The binder covers a stretch of target surface where short strands lie between helices, with loops at the edges. The target is a VRR-NUC domain-containing protein from Rubrobacter calidifluminis, and the binder is a 120-residue nanobody, numbered sequentially rather than by an antibody scheme.

Target sequence: MKNARVLREEYLRELDFSISEKNFTTRVKGIFRAAGWLTYHTWNSKHSDAGFPDLICVKDERIVAIELKVGRNRPTGHQRRWLEALARAGIETYVMWPRYEPEITKIAAGESSAREGKLEKR

Starting nanobody: DVQLVESGGGLVQAGGSLGLSCAASGTDAKGRVVGWYRQAPGKQREMVATSGVNGRANYADSAKGRFTISRDNAKNTVYLQMNSLKPEDTAVYYCNYRPAWSLDPEDGYWGQGTQVTVSS

Computed backbone of the complex, before any changes:
């Protein structure tokens, strides 16, 4: 019998595979726009430098740069380089999978991630 | 090689204060989320406080109003000022440096921990 920790990880993995990256991007954009943010979705990387984040969201004095992933996908080396440079410039950055949608919603509402106090599964 | 070294732990009476520090080498606080986590015997490790790249701090409910996180990027050091300490705060305290883009502290580096013991 699988324990609760294994079952939860299987559920979270199922969430990450449940949606295409395109549809996940549309959903995240909608969340930020509904919360009053301006959003910019970067398009074809063929016409821009490799690795720039998928979304730039701006509200008031806050800029959030977001790389969106689904499934088992991880940021590429170029993507990590951009995220690190933006973070060093003081820009709030994230890599997001569907399992983190609750945290996305809180970030868009003006909170920092409220779920950092729930570090389980060591 | 990355090393994070916590210091400032010890034994203190309830109601007292302690200041923790975490000095890092081989990694850089600038551009990272830095934070303090704690683990009491028989309990899961939990977040206490984090400091983001944009100056935003987050606190666990148990720490709000009593603890203050700060960082000094030039010294590559993160601090936790703990006031009004309670026996429930007894734990090993760990610092963590993680990429700013990650919500998962396991993507980052951990220190060895420093023991804080609060006696009644």
């Amino acid at each position: 019998m699988k324990n609760a920790r294994v079952l939860r990880e299987e559920y979270l993995r199922e969430l990450d595979f449940s949606i295409s990256e395109k549809n996940f991007t549309t959903r995240v954009k909608g969340i930020f726009r509904a919360a009053g943010w301006l959003t910019y979705h970067t398009w074809n990387s063929k016409h821009s430098d490799a690795g720039f984040p998928d979304l730039i969201c701006v509200k008031d004095e806050r800029i959030v740069a977001i790389e969106l992933k689904v499934g088992r996908n991880r940021p590429t080396g170029h993507q990590r380089r951009w995220l690190e440079a933006l973070a060093r410039a003081g820009i709030e950055t994230y890599v997001m999978w569907p399992r983190y949608e609750p945290e996305i919603t809180k970030i868009a509402a003006g909170e920092s991630s409220a779920r950092e106090g729930k570090l389980e599964k060591r | 090689d990355v090393q994070l070294v916590e210091s400032g732990g010890g034994l203190v009476q309830a109601g007292g204060s302690l200041g923790l520090s975490c000095a890092a080498s081989g990694t850089d606080a600038k551009g990272r989320v830095v934070g303090w986590y704690r683990q009491a015997p028989g309990k899961q490790r939990e977040m206490v406080a984090t400091s983001g790249v944009n100056g935003r701090a987050n606190y666990a409910d148990s720490a709000k109003g009593r603890f203050t996180i700060s960082r000094d990027n030039a010294k590559n050091t993160v601090y936790l000022q703990m006031n009004s300490l309670k026996p429930e705060d007894t734990a090993v305290y760990y610092c963590n440096y993680r990429p700013a883009w990650s919500l998962d502290p396991e993507d980052g580096y951990w220190g060895q921990g420093t023991q804080v013991t609060v006696s009644s």

Nothing here is measured in a lab: every structure and every outcome is a computed prediction. Each variant adds one mutation to the incumbent, the best design so far.

We begin with D104E in CDR3, where the aspartate only grazes the target's Y100. With this mutation, binding is predicted to strengthen. The glutamate hydrogen bonds to Y100 and packs against it, probably because its extra carbon supplies the reach, and the binder's R56 also settles against the target's R62. This variant becomes the incumbent.

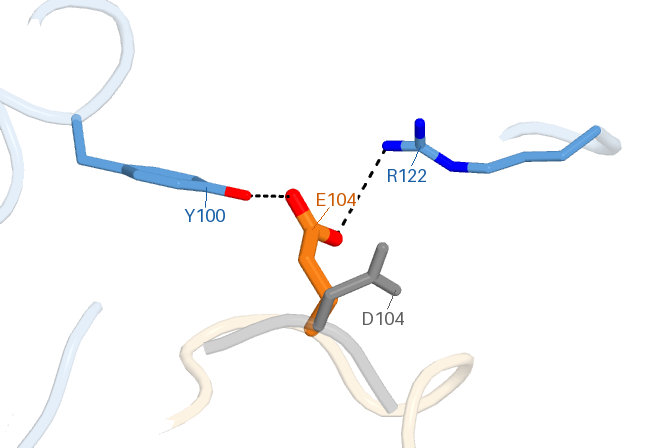
D104E beside the target's Y100 and R122, with the old side chain gray, the new one orange and target residues blue. These views use one predicted model apiece and draw its polar contacts as dashes; some don't hold up in repeat predictions, and the text doesn't count them.

G31S changes a CDR1 glycine that lightly brushes A87 and R88 on a target helix. The predicted change in binding is a decrease. Serine gains a hydrogen bond to the target's E84, but the binder's K30 loses its backbone hydrogen bond to R88, suggesting that even a small side chain disturbs the loop.

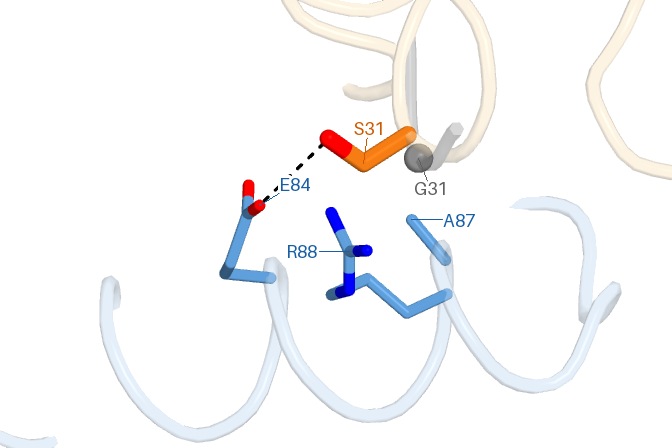
G31S with the target's E84, A87 and R88.

Next door, K30W replaces the lysine that makes that backbone bond and lies against R88. In the model, this variant binds less strongly than the incumbent. Tryptophan keeps both interactions, but the binder shifts, perhaps to accommodate the bulky ring. A new hydrogen bond from its N58 to the backbone of the target's S112 does not make up the difference.

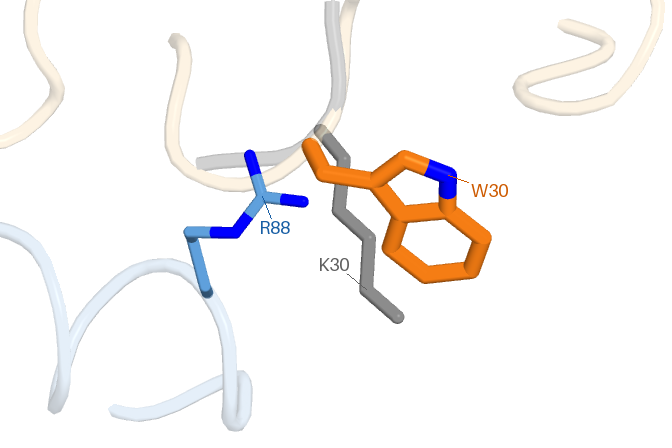
K30W with the target's R88.

A57Y alters a CDR2 alanine with no lasting hold on the target. The mutation is predicted to be roughly affinity-neutral. The pose moves, yet the tyrosine only skims the target's S112, so its large ring apparently finds little to do. The incumbent stays.

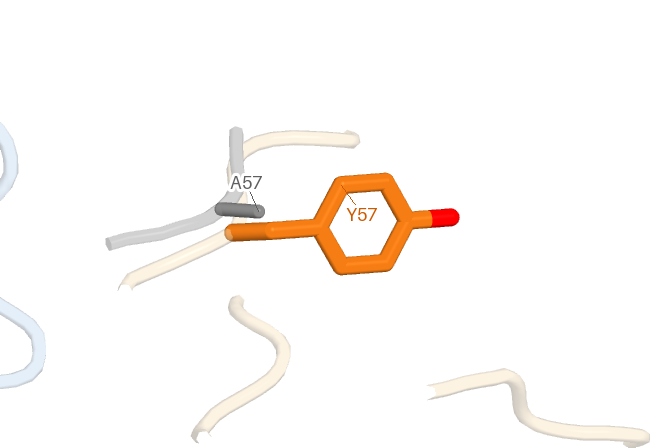
A57Y, with no target residue near enough to draw.

V53F, also in CDR2, replaces a valine nestled against the target's A87 and G90. It likely makes the nanobody a much looser binder. Phenylalanine lies on G90, I91 and E92 in a shifted pose. CDR3 picks up contacts, but the binder's N54 loses its hydrogen bond to E92 and R56 leaves R62. The ring seems too large for a spot that fits valine.

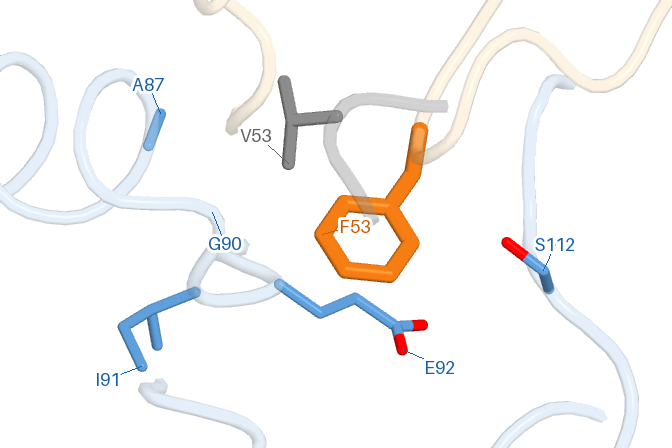
V53F with the target's A87, G90, I91, E92 and S112.

R98E reverses the charge of a CDR3 arginine that forms a salt bridge with the target's E116. Binding should weaken sharply. The model cannot place this variant with confidence, so there are no new contacts to read, though repulsion between the glutamates is a plausible cause.

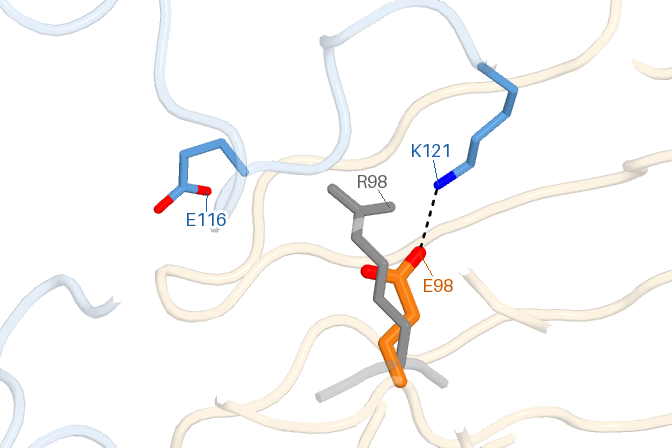
R98E with the target's E116 and K121.

E104Q revisits the binder glutamate that leans on and hydrogen bonds to the target's Y100. Computed binding goes down. Glutamine makes the same contacts, so these do not explain the loss. Since aspartate also trails glutamate, the position may need both length and negative charge.

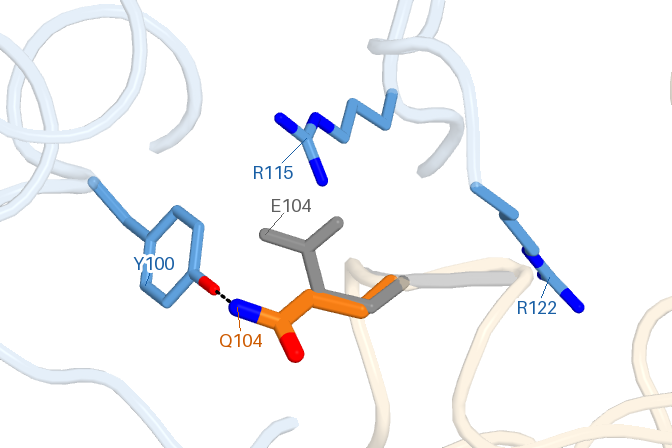
E104Q with the target's Y100, R115 and R122.

R56K swaps a CDR2 arginine that rests on the target's R62, despite their like charges, and hydrogen bonds to the backbone of G110. The variant is expected to bind less strongly than the incumbent. Lysine instead forms a salt bridge with the target's E116, while the binder shifts and its V53 comes off A87. Arginine's flat, hydrogen-bonding tip may matter more here than charge alone.

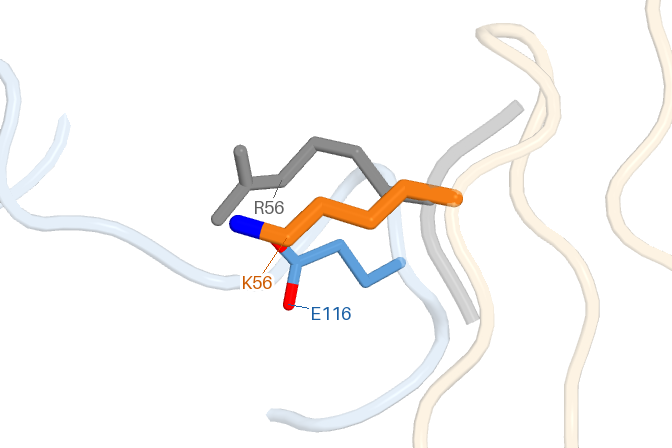
R56K and the target's E116, with the earlier binder overlaid on the variant's pose.

L103A trims a CDR3 leucine that sits among the target's Y94, M96, Y100 and E103. The model marks it as strongly affinity-reducing. Alanine reaches only Y100, and as the pose changes, the binder's W101 loses its backbone hydrogen bond to T93 and E104 stops packing on Y100. Filling this largely hydrophobic patch appears to steady the whole loop.

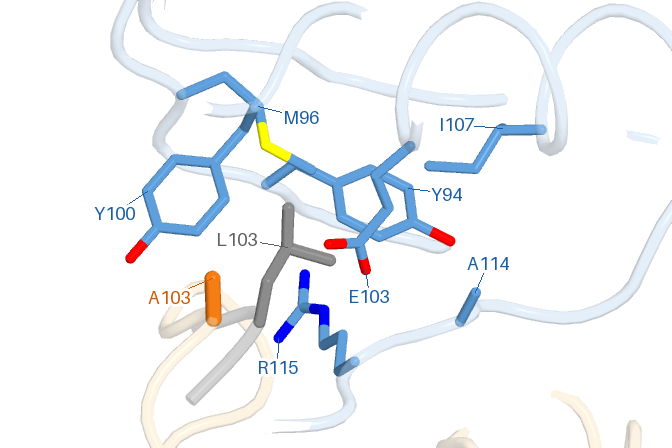
L103A with target residues including Y94, M96, Y100 and E103.

N54Y replaces the CDR2 asparagine that hydrogen bonds to the target's E92. The likely result is a far looser binder. No reliable pose emerges, so we can only infer that a large ring is a poor substitute for a compact polar group here.

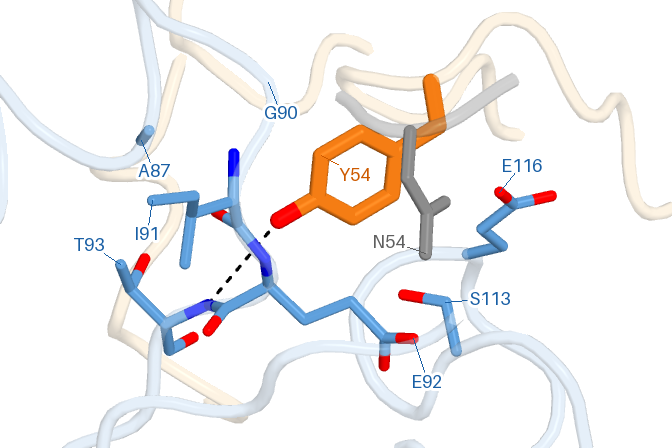
N54Y with the target's E92 and neighbors including G90, I91 and T93.

A57S returns to the CDR2 alanine that has no stable target contact. Predicted binding should stay about the same. Serine finds no partner either, although the pose adjusts and the binder's L103 meets the target's S113. Position 57 looks tolerant of both small and large side chains, and the incumbent keeps its alanine.

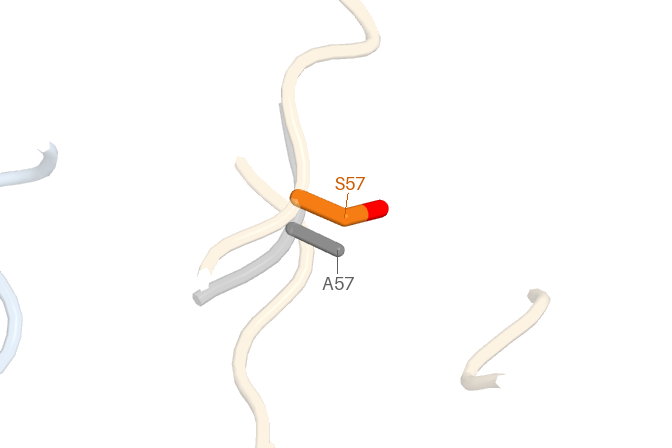
A57S, with no target residue within drawing range.

P105Y changes a CDR3 proline that makes no consistent contact in the incumbent. The prediction is a drop in binding. Tyrosine packs on the target's R115, E116 and L119 and hydrogen bonds to the R115 backbone, but the binder loses its K30 backbone bond to R88 and its R56 packing on R62. Proline's rigidity may be worth more than the added contacts.

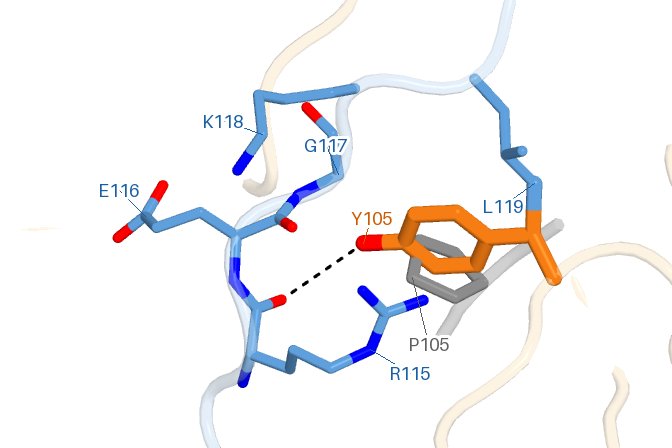
P105Y with the target's R115 through L119.

G31Q puts a long polar side chain on the CDR1 glycine that skims the target's A87 and R88. This variant is modelled as binding far less strongly than the incumbent. Its placement is too uncertain to interpret, but crowding against the helix would fit the serine result.

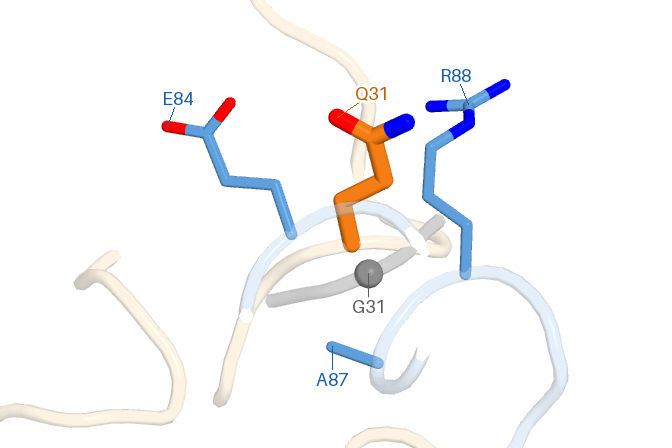
G31Q overlaid on the earlier design's pose, with the target's E84, A87 and R88.

G31I tries a branched hydrophobic residue at the same glycine, beside A87 and R88. It is predicted to reduce affinity greatly. Isoleucine packs on the target's E84 and R88, but the binder shifts, pulling K30 off R88 and V53 off A87. New CDR3 contacts, including a salt bridge from D107 to the target's R74, do not compensate. Every replacement tried suggests that this spot needs glycine's small size or backbone freedom.

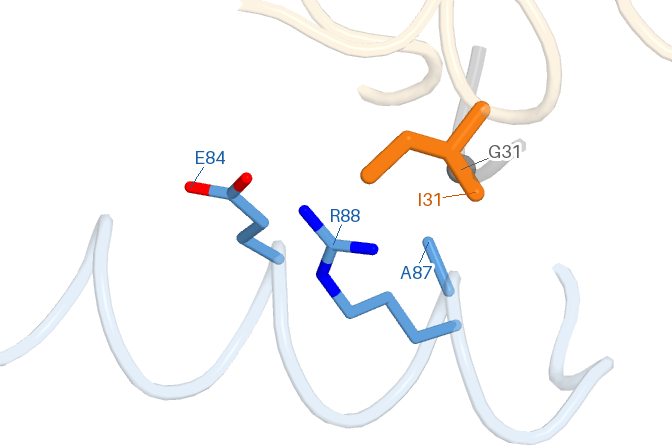
G31I with the target's E84, A87 and R88.

W101Y changes a CDR3 tryptophan that lies on the target's L83, T93, Y94 and V95, with backbone hydrogen bonds to T93 and V95. It likely makes the nanobody a tighter binder. Tyrosine keeps the same contacts, so they leave the gain unexplained, though the smaller ring may fit more easily beside the strand. The new incumbent carries D104E and W101Y.

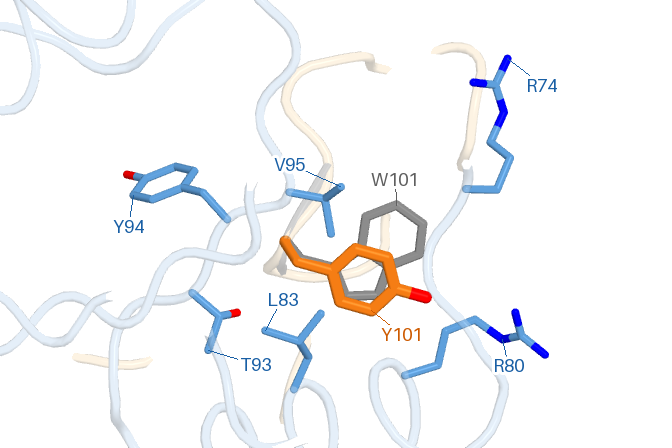
W101Y with the target's R74, R80, L83, T93, Y94 and V95.

R56F puts an aromatic ring in place of the CDR2 arginine resting on the target's R62. Binding is expected to weaken. Phenylalanine finds no steady partner, and the binder moves, breaking contacts from its framework residues Y37 and R45 to the target's L119, and from E46 to K118. With lysine also falling short, neither a flat shape nor a positive charge seems sufficient alone.

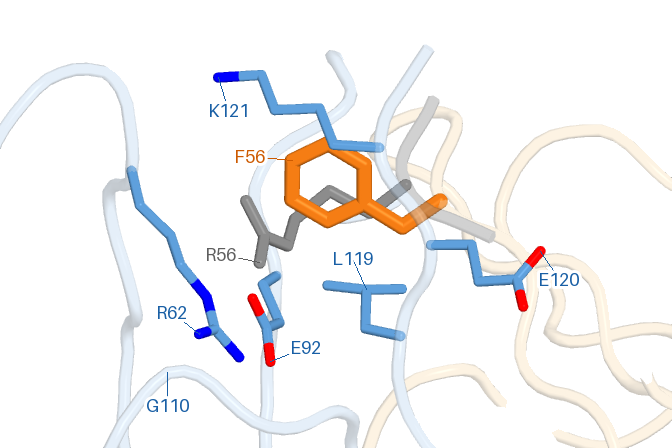
R56F with target residues including R62, E92, G110 and L119.

L103F enlarges the CDR3 leucine lying among the target's Y94, M96, Y100 and E103. Predicted binding increases. Phenylalanine keeps those neighbors and also reaches the target's I107. Together with the alanine result, this suggests a patch that rewards being filled more completely. The mutation is kept.

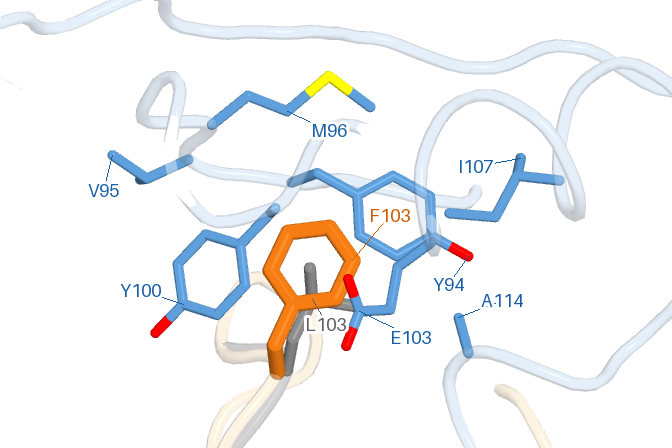
L103F with target residues including Y94, M96, Y100, E103 and I107.

The best design overall combines D104E, W101Y and L103F, all in CDR3. It has a confidently modelled interface and is predicted to bind far better than the starting nanobody.

Final nanobody: DVQLVESGGGLVQAGGSLGLSCAASGTDAKGRVVGWYRQAPGKQREMVATSGVNGRANYADSAKGRFTISRDNAKNTVYLQMNSLKPEDTAVYYCNYRPAYSFEPEDGYWGQGTQVTVSS

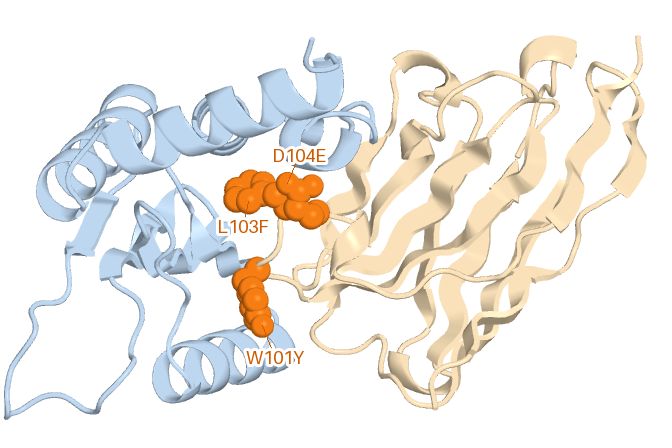
The final complex, with the target pale blue, the binder pale orange and the mutated side chains as orange spheres.

So what does this target want? The predictions favor a CDR3 with tyrosine at 101, pairing its backbone with the target's V95, a large hydrophobic ring at 103 filling the patch from Y94 to I107, and glutamate at 104 reaching Y100. They also favor keeping arginine at 98 and proline at 105.

Around that core, the modelled binder holds the target's R88 with D28 and K30, next to a glycine at 31. In CDR2, the predictions prefer compact valine at 53 against A87 and G90, asparagine at 54 for E92, and arginine at 56 by R62 and G110. The binder's N58 hydrogen bonds to S112, while its framework packs on the target's E116 and L119. Position 57 is permissive but offers no gain so far.

The predictions argue against any side chain at binder position 31, bulky rings at 30, 53 or 54, a negative charge at 98 and a small residue at 103. Above all, they discourage gaining a local contact at the cost of those that already hold the binder in place.